# A nanobody against a bacterial HotDog domain

The surface this nanobody covers is made mostly of loops, with strands and a bit of helix alongside, and it mixes charged, polar and small nonpolar side chains. It belongs to a bacterial protein with an acyl-CoA thioesterase-like N-terminal HotDog domain. Every structure and outcome here is a computational prediction, and none comes from an assay.

The target: MHEFNPFSINKPKFLDILGFSDFNLDKDNKTLELKFNASVDLTHSNDTIVQGGFVTAMLDSCMAQLVLALTNGQVNPLTLDINVQFLRPCTVGEILVRAKYIKEGRTIAYTSAELFQNNKIVASATATSKLV

The starting nanobody: QVQLVESGGGLVQPGGSLRLSCAASGFTRNPDLVNWYRQVPGQGLEWVTSIDIDGDTGYADSVKGRFTVSRDNPKSTVSLQMNSLKPEDTGVYYCMALHDDDPDDPHWGQGTQVTVSS

Structure prediction before any mutation:
Amino acid sequence: MHEFNPFSINKPKFLDILGFSDFNLDKDNKTLELKFNASVDLTHSNDTIVQGGFVTAMLDSCMAQLVLALTNGQVNPLTLDINVQFLRPCTVGEILVRAKYIKEGRTIAYTSAELFQNNKIVASATATSKLV
Amino acid sequence: QVQLVESGGGLVQPGGSLRLSCAASGFTRNPDLVNWYRQVPGQGLEWVTSIDIDGDTGYADSVKGRFTVSRDNPKSTVSLQMNSLKPEDTGVYYCMALHDDDPDDPHWGQGTQVTVSS
Repeated sequence: MHEFNPFSINKPKFLDILGFSDFNLDKDNKTLELKFNASVDLTHSNDTIVQGGFVTAMLDSCMAQLVLALTNGQVNPLTLDINVQFLRPCTVGEILVRAKYIKEGRTIAYTSAELFQNNKIVASATATSKLV
Repeated sequence: QVQLVESGGGLVQPGGSLRLSCAASGFTRNPDLVNWYRQVPGQGLEWVTSIDIDGDTGYADSVKGRFTVSRDNPKSTVSLQMNSLKPEDTGVYYCMALHDDDPDDPHWGQGTQVTVSS
């Protein structure tokens, strides 16, 4: 579902650093998927395992972009807290991240995201964001 | 001693096929994940395909529909069938294996050269 594109020609440069390549916004279910192609530049050793900080950035950015996409850029989510569980090694290659709301309050949003490789969950996160 | 050995590379014309093999030895159990990567001189390592212990696969967009990865756990081998080869598929192909509970111990093969040229 690609009716709305939350990324302009000038999307944030850090998404390119993370290997961003595609998105899918589902307005009916209020979910956003982001696709990344993680390169060896994101690994910490042995050119194989993506460093956990970059995995965290992919999760966090997907949750933030969900809020921006559903509010047509009118609400800026500021991450206050993020908790990440690393469940499986994240390797160089294709990555899918899916984000959704846990709870959407008036000034605070609670979101979750899951990161997948080869159709298996690799990491999950929850976040609290101030809506400004 | 844990080893991965790639084989099956060679010179092939555009549109041709090759079948690569990754033979694992010395592992106490089959790897949870085997990835294929390729490297073109002057460029970084590119992910090609993955296959896990359950047989679930992933493919880079550039090879979908042309490449098929498969796994024979009793023989401890992973195969990569490469069809409709293009000059951009040229490179050294590496297999990498790891276990989910030991992610800091990836094992790499030495690589096999694939050259697609007329």

Residues are numbered sequentially along each chain, not by an antibody scheme. Each mutant carries one or more swaps in the binder and is compared with the reference, the best design so far.

## S50T + D100S

In the binder, S50 of CDR2 grazes target N118, while D100 of CDR3 packs against target R88 and P89 and forms a salt bridge with R88. What happens with threonine and serine in their places?

Predicted affinity decreases, and the mutant has no reliable pose. Losing the salt bridge may matter, but the two swaps cannot be separated.

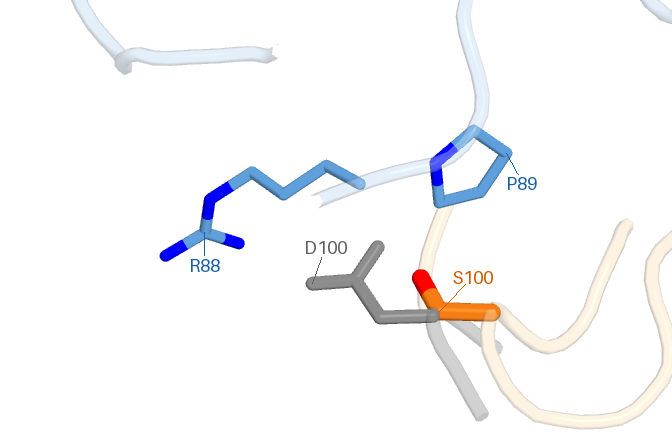
D100S near target R88 and P89, with the old side chain gray, the new one orange and target residues blue. Each close-up shows one of several predicted models, with close polar atoms joined by dashes; the discussion ignores those that don't recur across predictions.

## S50R + P106V

Binder P106, in CDR3, rests on target N46 and T48. How does valine fare there, together with arginine at the lightly engaged position 50?

The pair underperforms in silico and cannot be placed with confidence. Either the long, charged arginine or the loss of proline's constraint could be responsible.

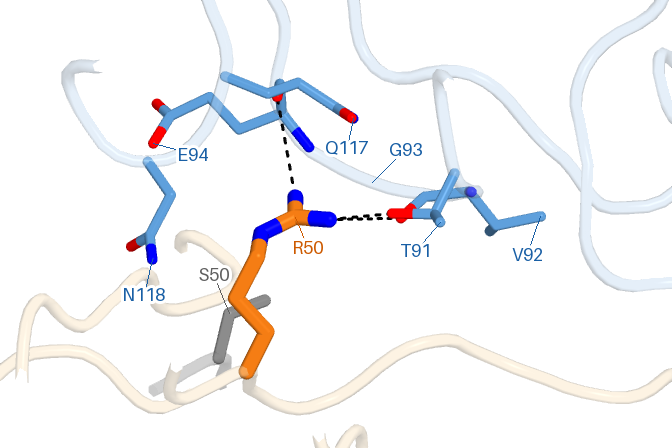
S50R near target T91, V92, E94 and N118.

## P103I

Binder P103, also in CDR3, lies against target P89. What does isoleucine, a larger nonpolar residue, do here?

It lowers predicted affinity and leaves the binding mode uncertain. The spot may have little room to spare.

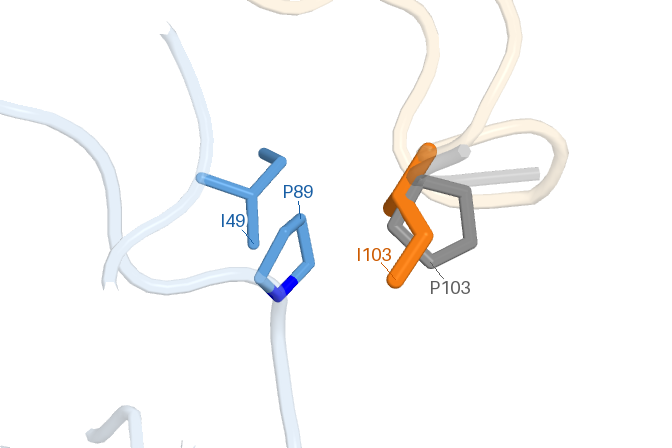
P103I beside target I49 and P89.

## T57V

Binder T57, in CDR2, only brushes target N118. Does trading its hydroxyl for a methyl matter?

Predicted affinity is essentially unchanged, so the reference stays. Valine is just as peripheral, which suggests the hydroxyl contributes little.

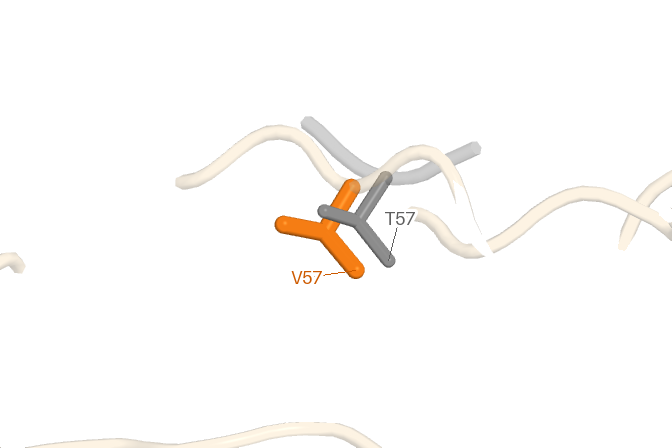
T57V, with no target residue close enough to be drawn.

## D54N

Binder D54 joins its CDR2 neighbors D52 and D56 in salt bridges to target K120. What follows from keeping its shape but removing its charge?

The mutant underperforms in silico, with no dependable pose. The charge itself probably matters, even with other acids nearby.

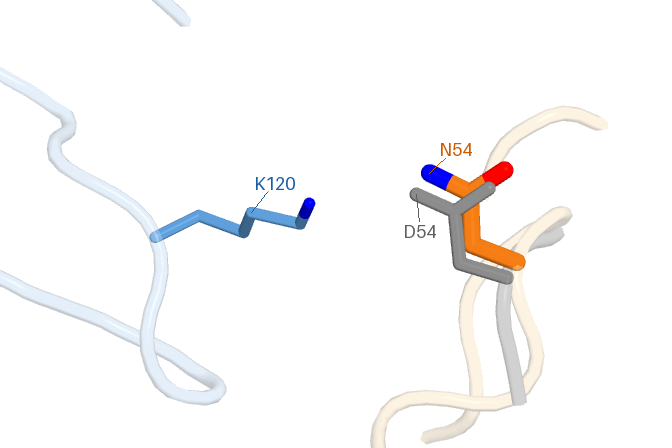
D54N beside target K120.

## D100E

Binder D100 meets target R88 and P89. What does an acid one carbon longer do?

Predicted affinity increases, and D100E enters the reference. Glutamate keeps the R88 salt bridge and the P89 contact. In the binder's framework, Y37 now packs on target V40 and hydrogen-bonds to the backbone of target D47, which binder L45 also touches. Binder N35 loses its hydrogen bond to target T91, and P106 leaves target T48. The extra reach may let the nanobody settle differently.

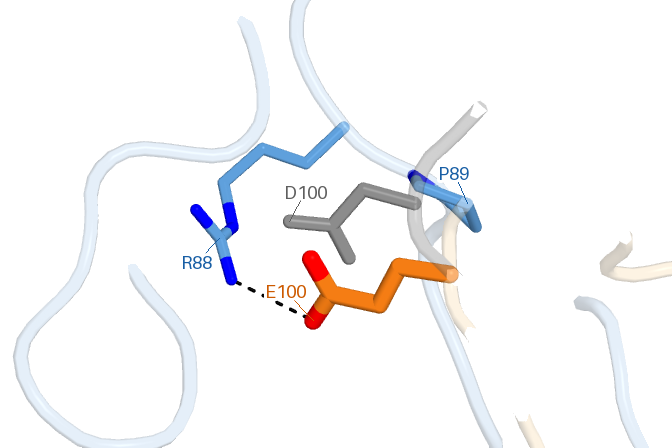
D100E beside target R88 and P89.

## E100T

Binder E100 now pairs with target R88 and lies on P89. How does a short, neutral threonine compare?

It underperforms in silico, and no trustworthy pose emerges. Threonine lacks the charge to pair with R88 and may be too small to compensate through packing.

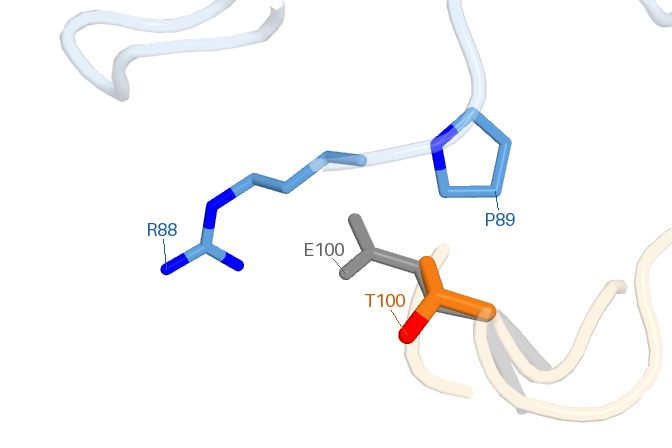
E100T beside target R88 and P89.

## P106L

In the reference, binder P106 packs against target N46. What comes of a bulkier leucine?

Predicted affinity decreases. Leucine reaches target D47 and I49 instead. Although the N35 hydrogen bond returns and other packing appears, binder Y37 and L45 lose the contacts they gained with D100E. The added bulk may push the framework out of place.

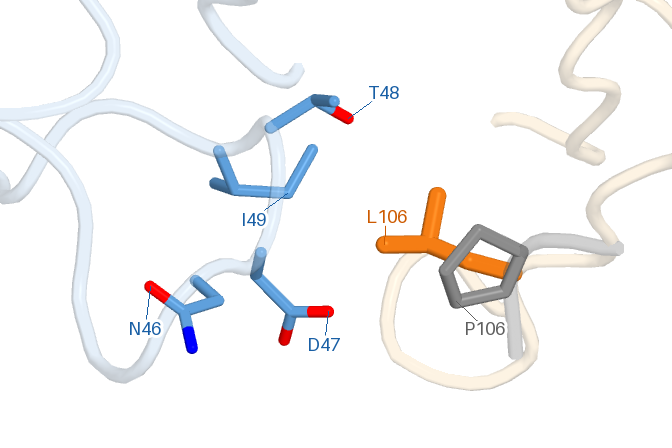
P106L near target N46, D47, T48 and I49.

## P103W

Binder P103 now touches both I49 and P89 of the target. What happens with a large aromatic ring here?

This mutant underperforms in silico. Tryptophan packs on target R88 and P89 but gives up I49. As with P106L, the N35 hydrogen bond returns while the framework contacts to target V40 and D47 vanish, suggesting a similar displacement.

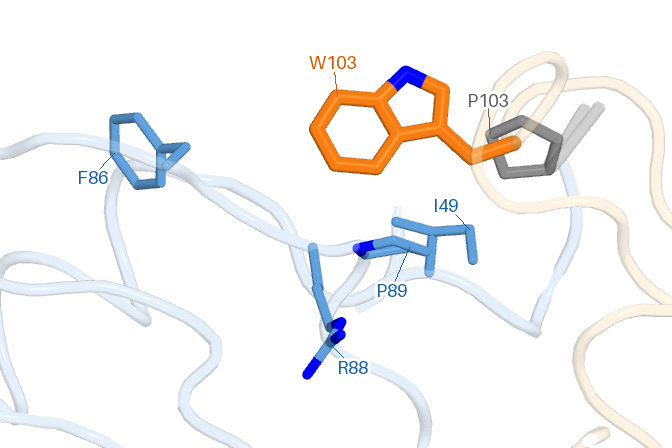
P103W near target I49, F86, R88 and P89.

## S50N + P106S

Binder S50 now skims target V92, and P106 still rests on target N46. What do asparagine and serine bring?

Together they outperform the reference in silico, and both are carried forward. N50 hydrogen-bonds to target N118, as does the backbone of binder D56. S106 only grazes target N46 and T48, and binder Y37 stops packing on V92. The new hydrogen bonds are a plausible explanation, but neither swap is tested alone.

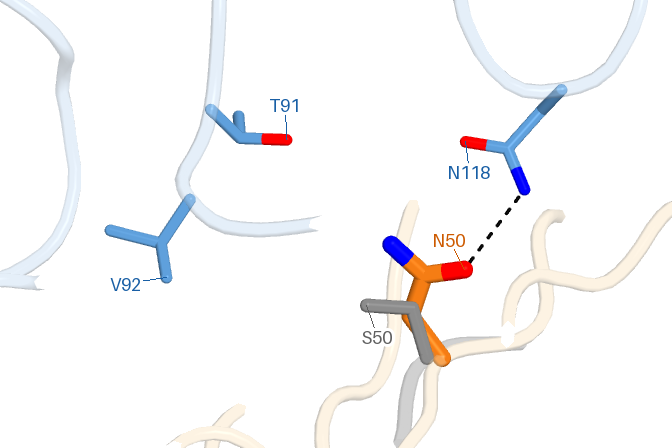
S50N near target T91, V92 and N118.

## P103S

Binder P103 still sits against target I49 and P89. How does a small polar residue do?

Predicted affinity decreases sharply, with no credible pose. Serine offers little nonpolar surface to these hydrophobic partners and may also loosen the loop.

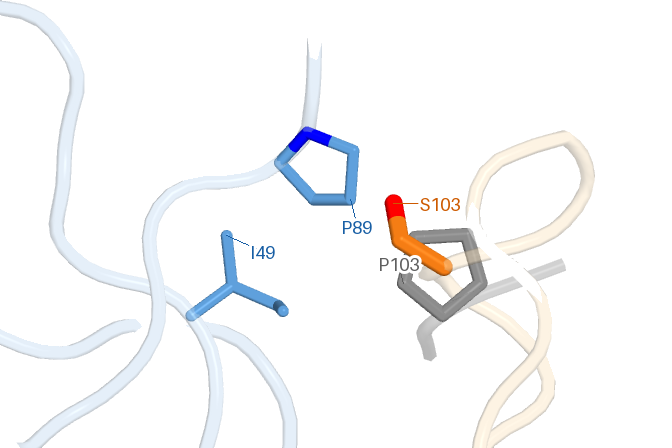
P103S beside target I49 and P89.

## D52Q

Binder D52 forms a salt bridge with target K120. What is the effect of a longer, neutral glutamine?

The mutant underperforms by a wide margin in silico, and its placement is unresolved. As with D54N, lost charge is a likely cause, though the added length could contribute.

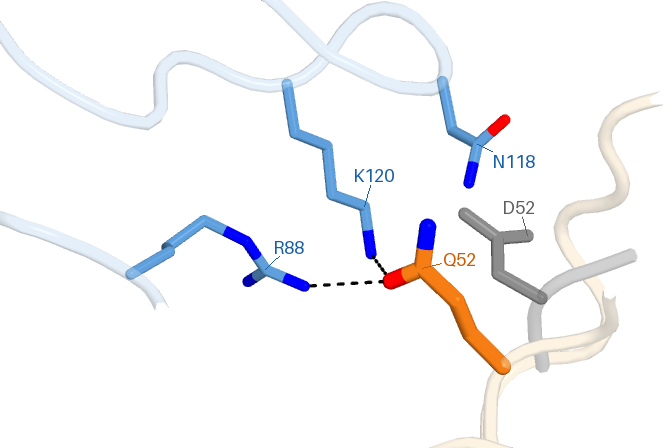
D52Q near target R88, N118 and K120.

## E100Y

Binder E100 holds its salt bridge to target R88 and its contact with P89. What if an aromatic ring replaces the acid?

Predicted affinity increases, and Y100 joins the reference. Tyrosine packs on both R88 and P89, and binder D52 gains packing on target N118. A broad ring can lie against arginine and proline alike, which may more than repay the lost salt bridge. Position 100 therefore seems to need reach or surface more than charge.

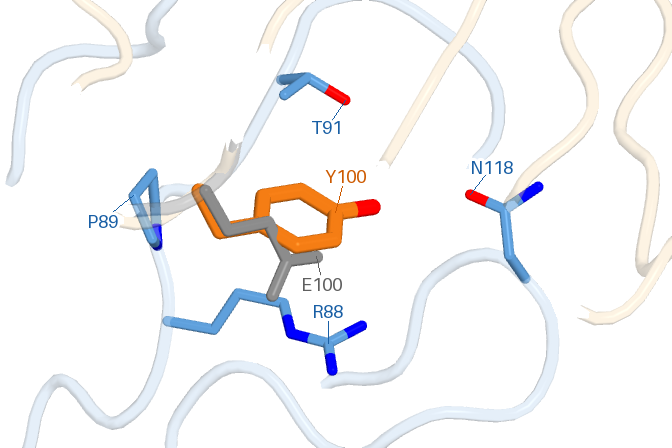
E100Y near target R88, P89, T91 and N118.

## D104E

Binder D104, in CDR3, hydrogen-bonds to target S45 and, through its backbone, to N46. Does lengthening this acid make a difference?

The two designs are about level in silico, and D104 stays. Glutamate keeps the S45 bond but not the one to N46, a loss that appears to cost little.

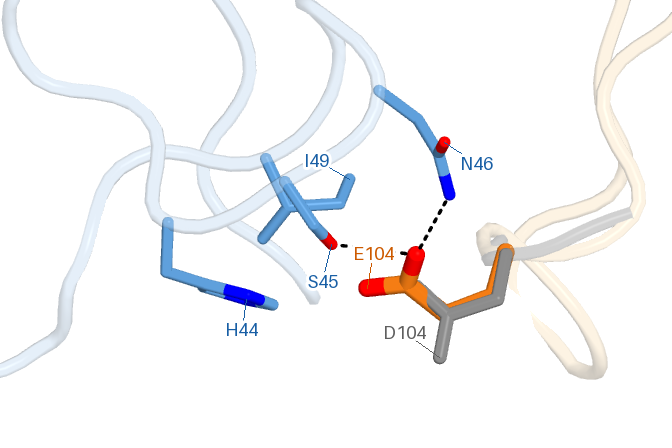
D104E near target H44, S45, N46 and I49.

## Y59K

The backbone of binder Y59, in CDR2, hydrogen-bonds to target E94. What does a positive side chain do near this acid?

Predicted affinity holds steady, and the swap is not kept. Lysine makes the same backbone bond and no salt bridge, so the side chain seems to matter little.

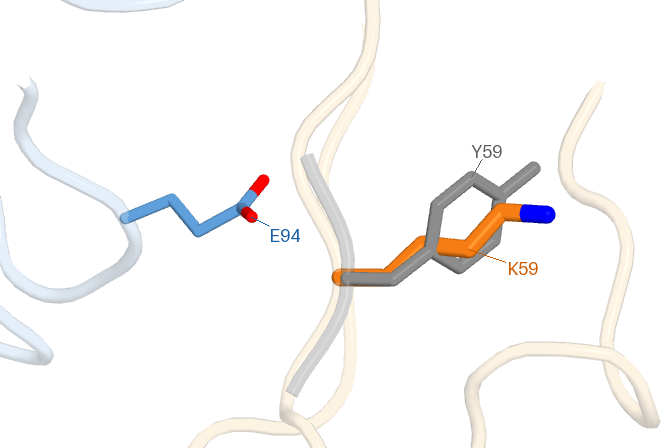
Y59K beside target E94.

## N35K

Binder N35, in CDR1, now makes only glancing contact with target V92. How does lysine fare there?

Predicted affinity falls steeply, and no pose is well supported. A long, charged side chain may be hard to bury against this uncharged stretch of the target.

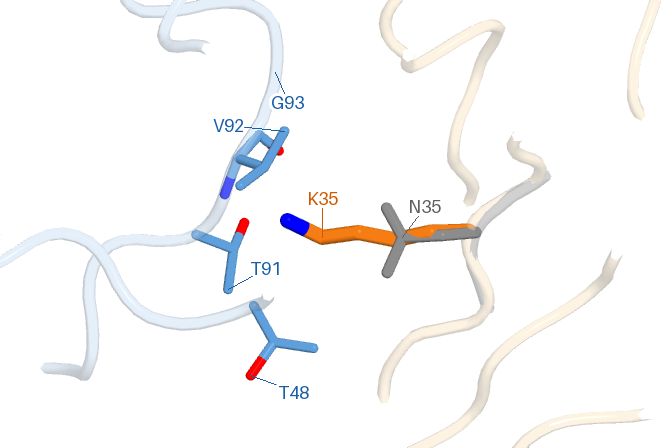
N35K, laid onto the earlier design's pose, near target T48, T91, V92 and G93.

## P103V

Binder P103 packs on target I49 and P89. What about valine, nonpolar and close to proline in size?

It roughly matches the reference in silico, so proline remains. Valine keeps both contacts, though binder D104 loses its bond to target S45. Alongside isoleucine, tryptophan and serine, this suggests that compact nonpolar bulk matters more than the proline ring, although the reference differs across these comparisons.

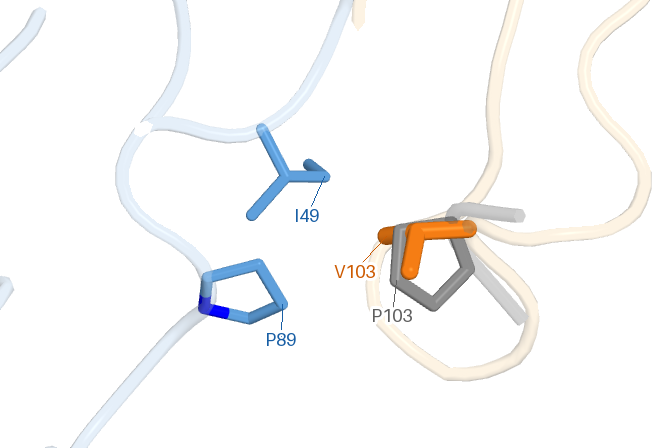
P103V beside target I49 and P89.

## What this target wants

The best design carries S50N + D100Y + P106S. It far outperforms the starting nanobody in silico, and its interface is predicted with confidence.

Its sequence: QVQLVESGGGLVQPGGSLRLSCAASGFTRNPDLVNWYRQVPGQGLEWVTNIDIDGDTGYADSVKGRFTVSRDNPKSTVSLQMNSLKPEDTGVYYCMALHYDDPDDSHWGQGTQVTVSS

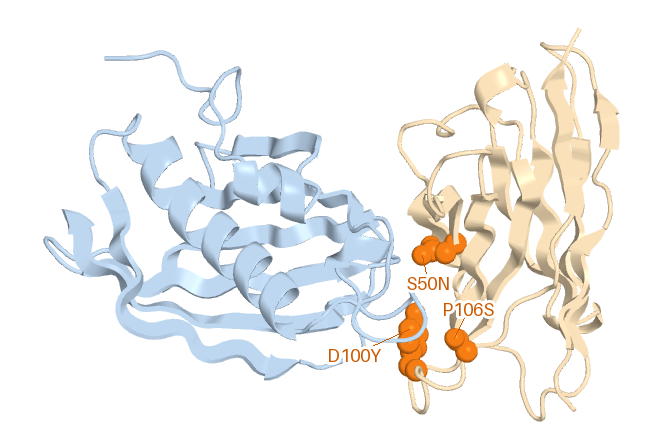
The final complex, with the target pale blue, the binder pale orange and side chains that differ from the start as orange spheres.

The predictions favor an acidic CDR2 around target K120, with aspartate kept at binder positions 52 and 54 and D56 contributing too. At position 100 they favor a side chain large enough to engage target R88 and P89, with tyrosine ahead of glutamate and glutamate ahead of aspartate. Position 103 suits a compact nonpolar residue, proline or valine, against target I49 and P89. Asparagine at 50, bonding to target N118, is favored in combination with serine at 106.

The framework also carries part of the modelled interface, with binder Y37 on target V40 and D47, and W47 on target V92, G93 and E94. The swaps tried at 57, 59 and 104 make little difference. The predictions argue against neutralizing D52 or D54, placing a small polar residue at 100 or 103, adding bulk at 103 or 106, and putting lysine at 35.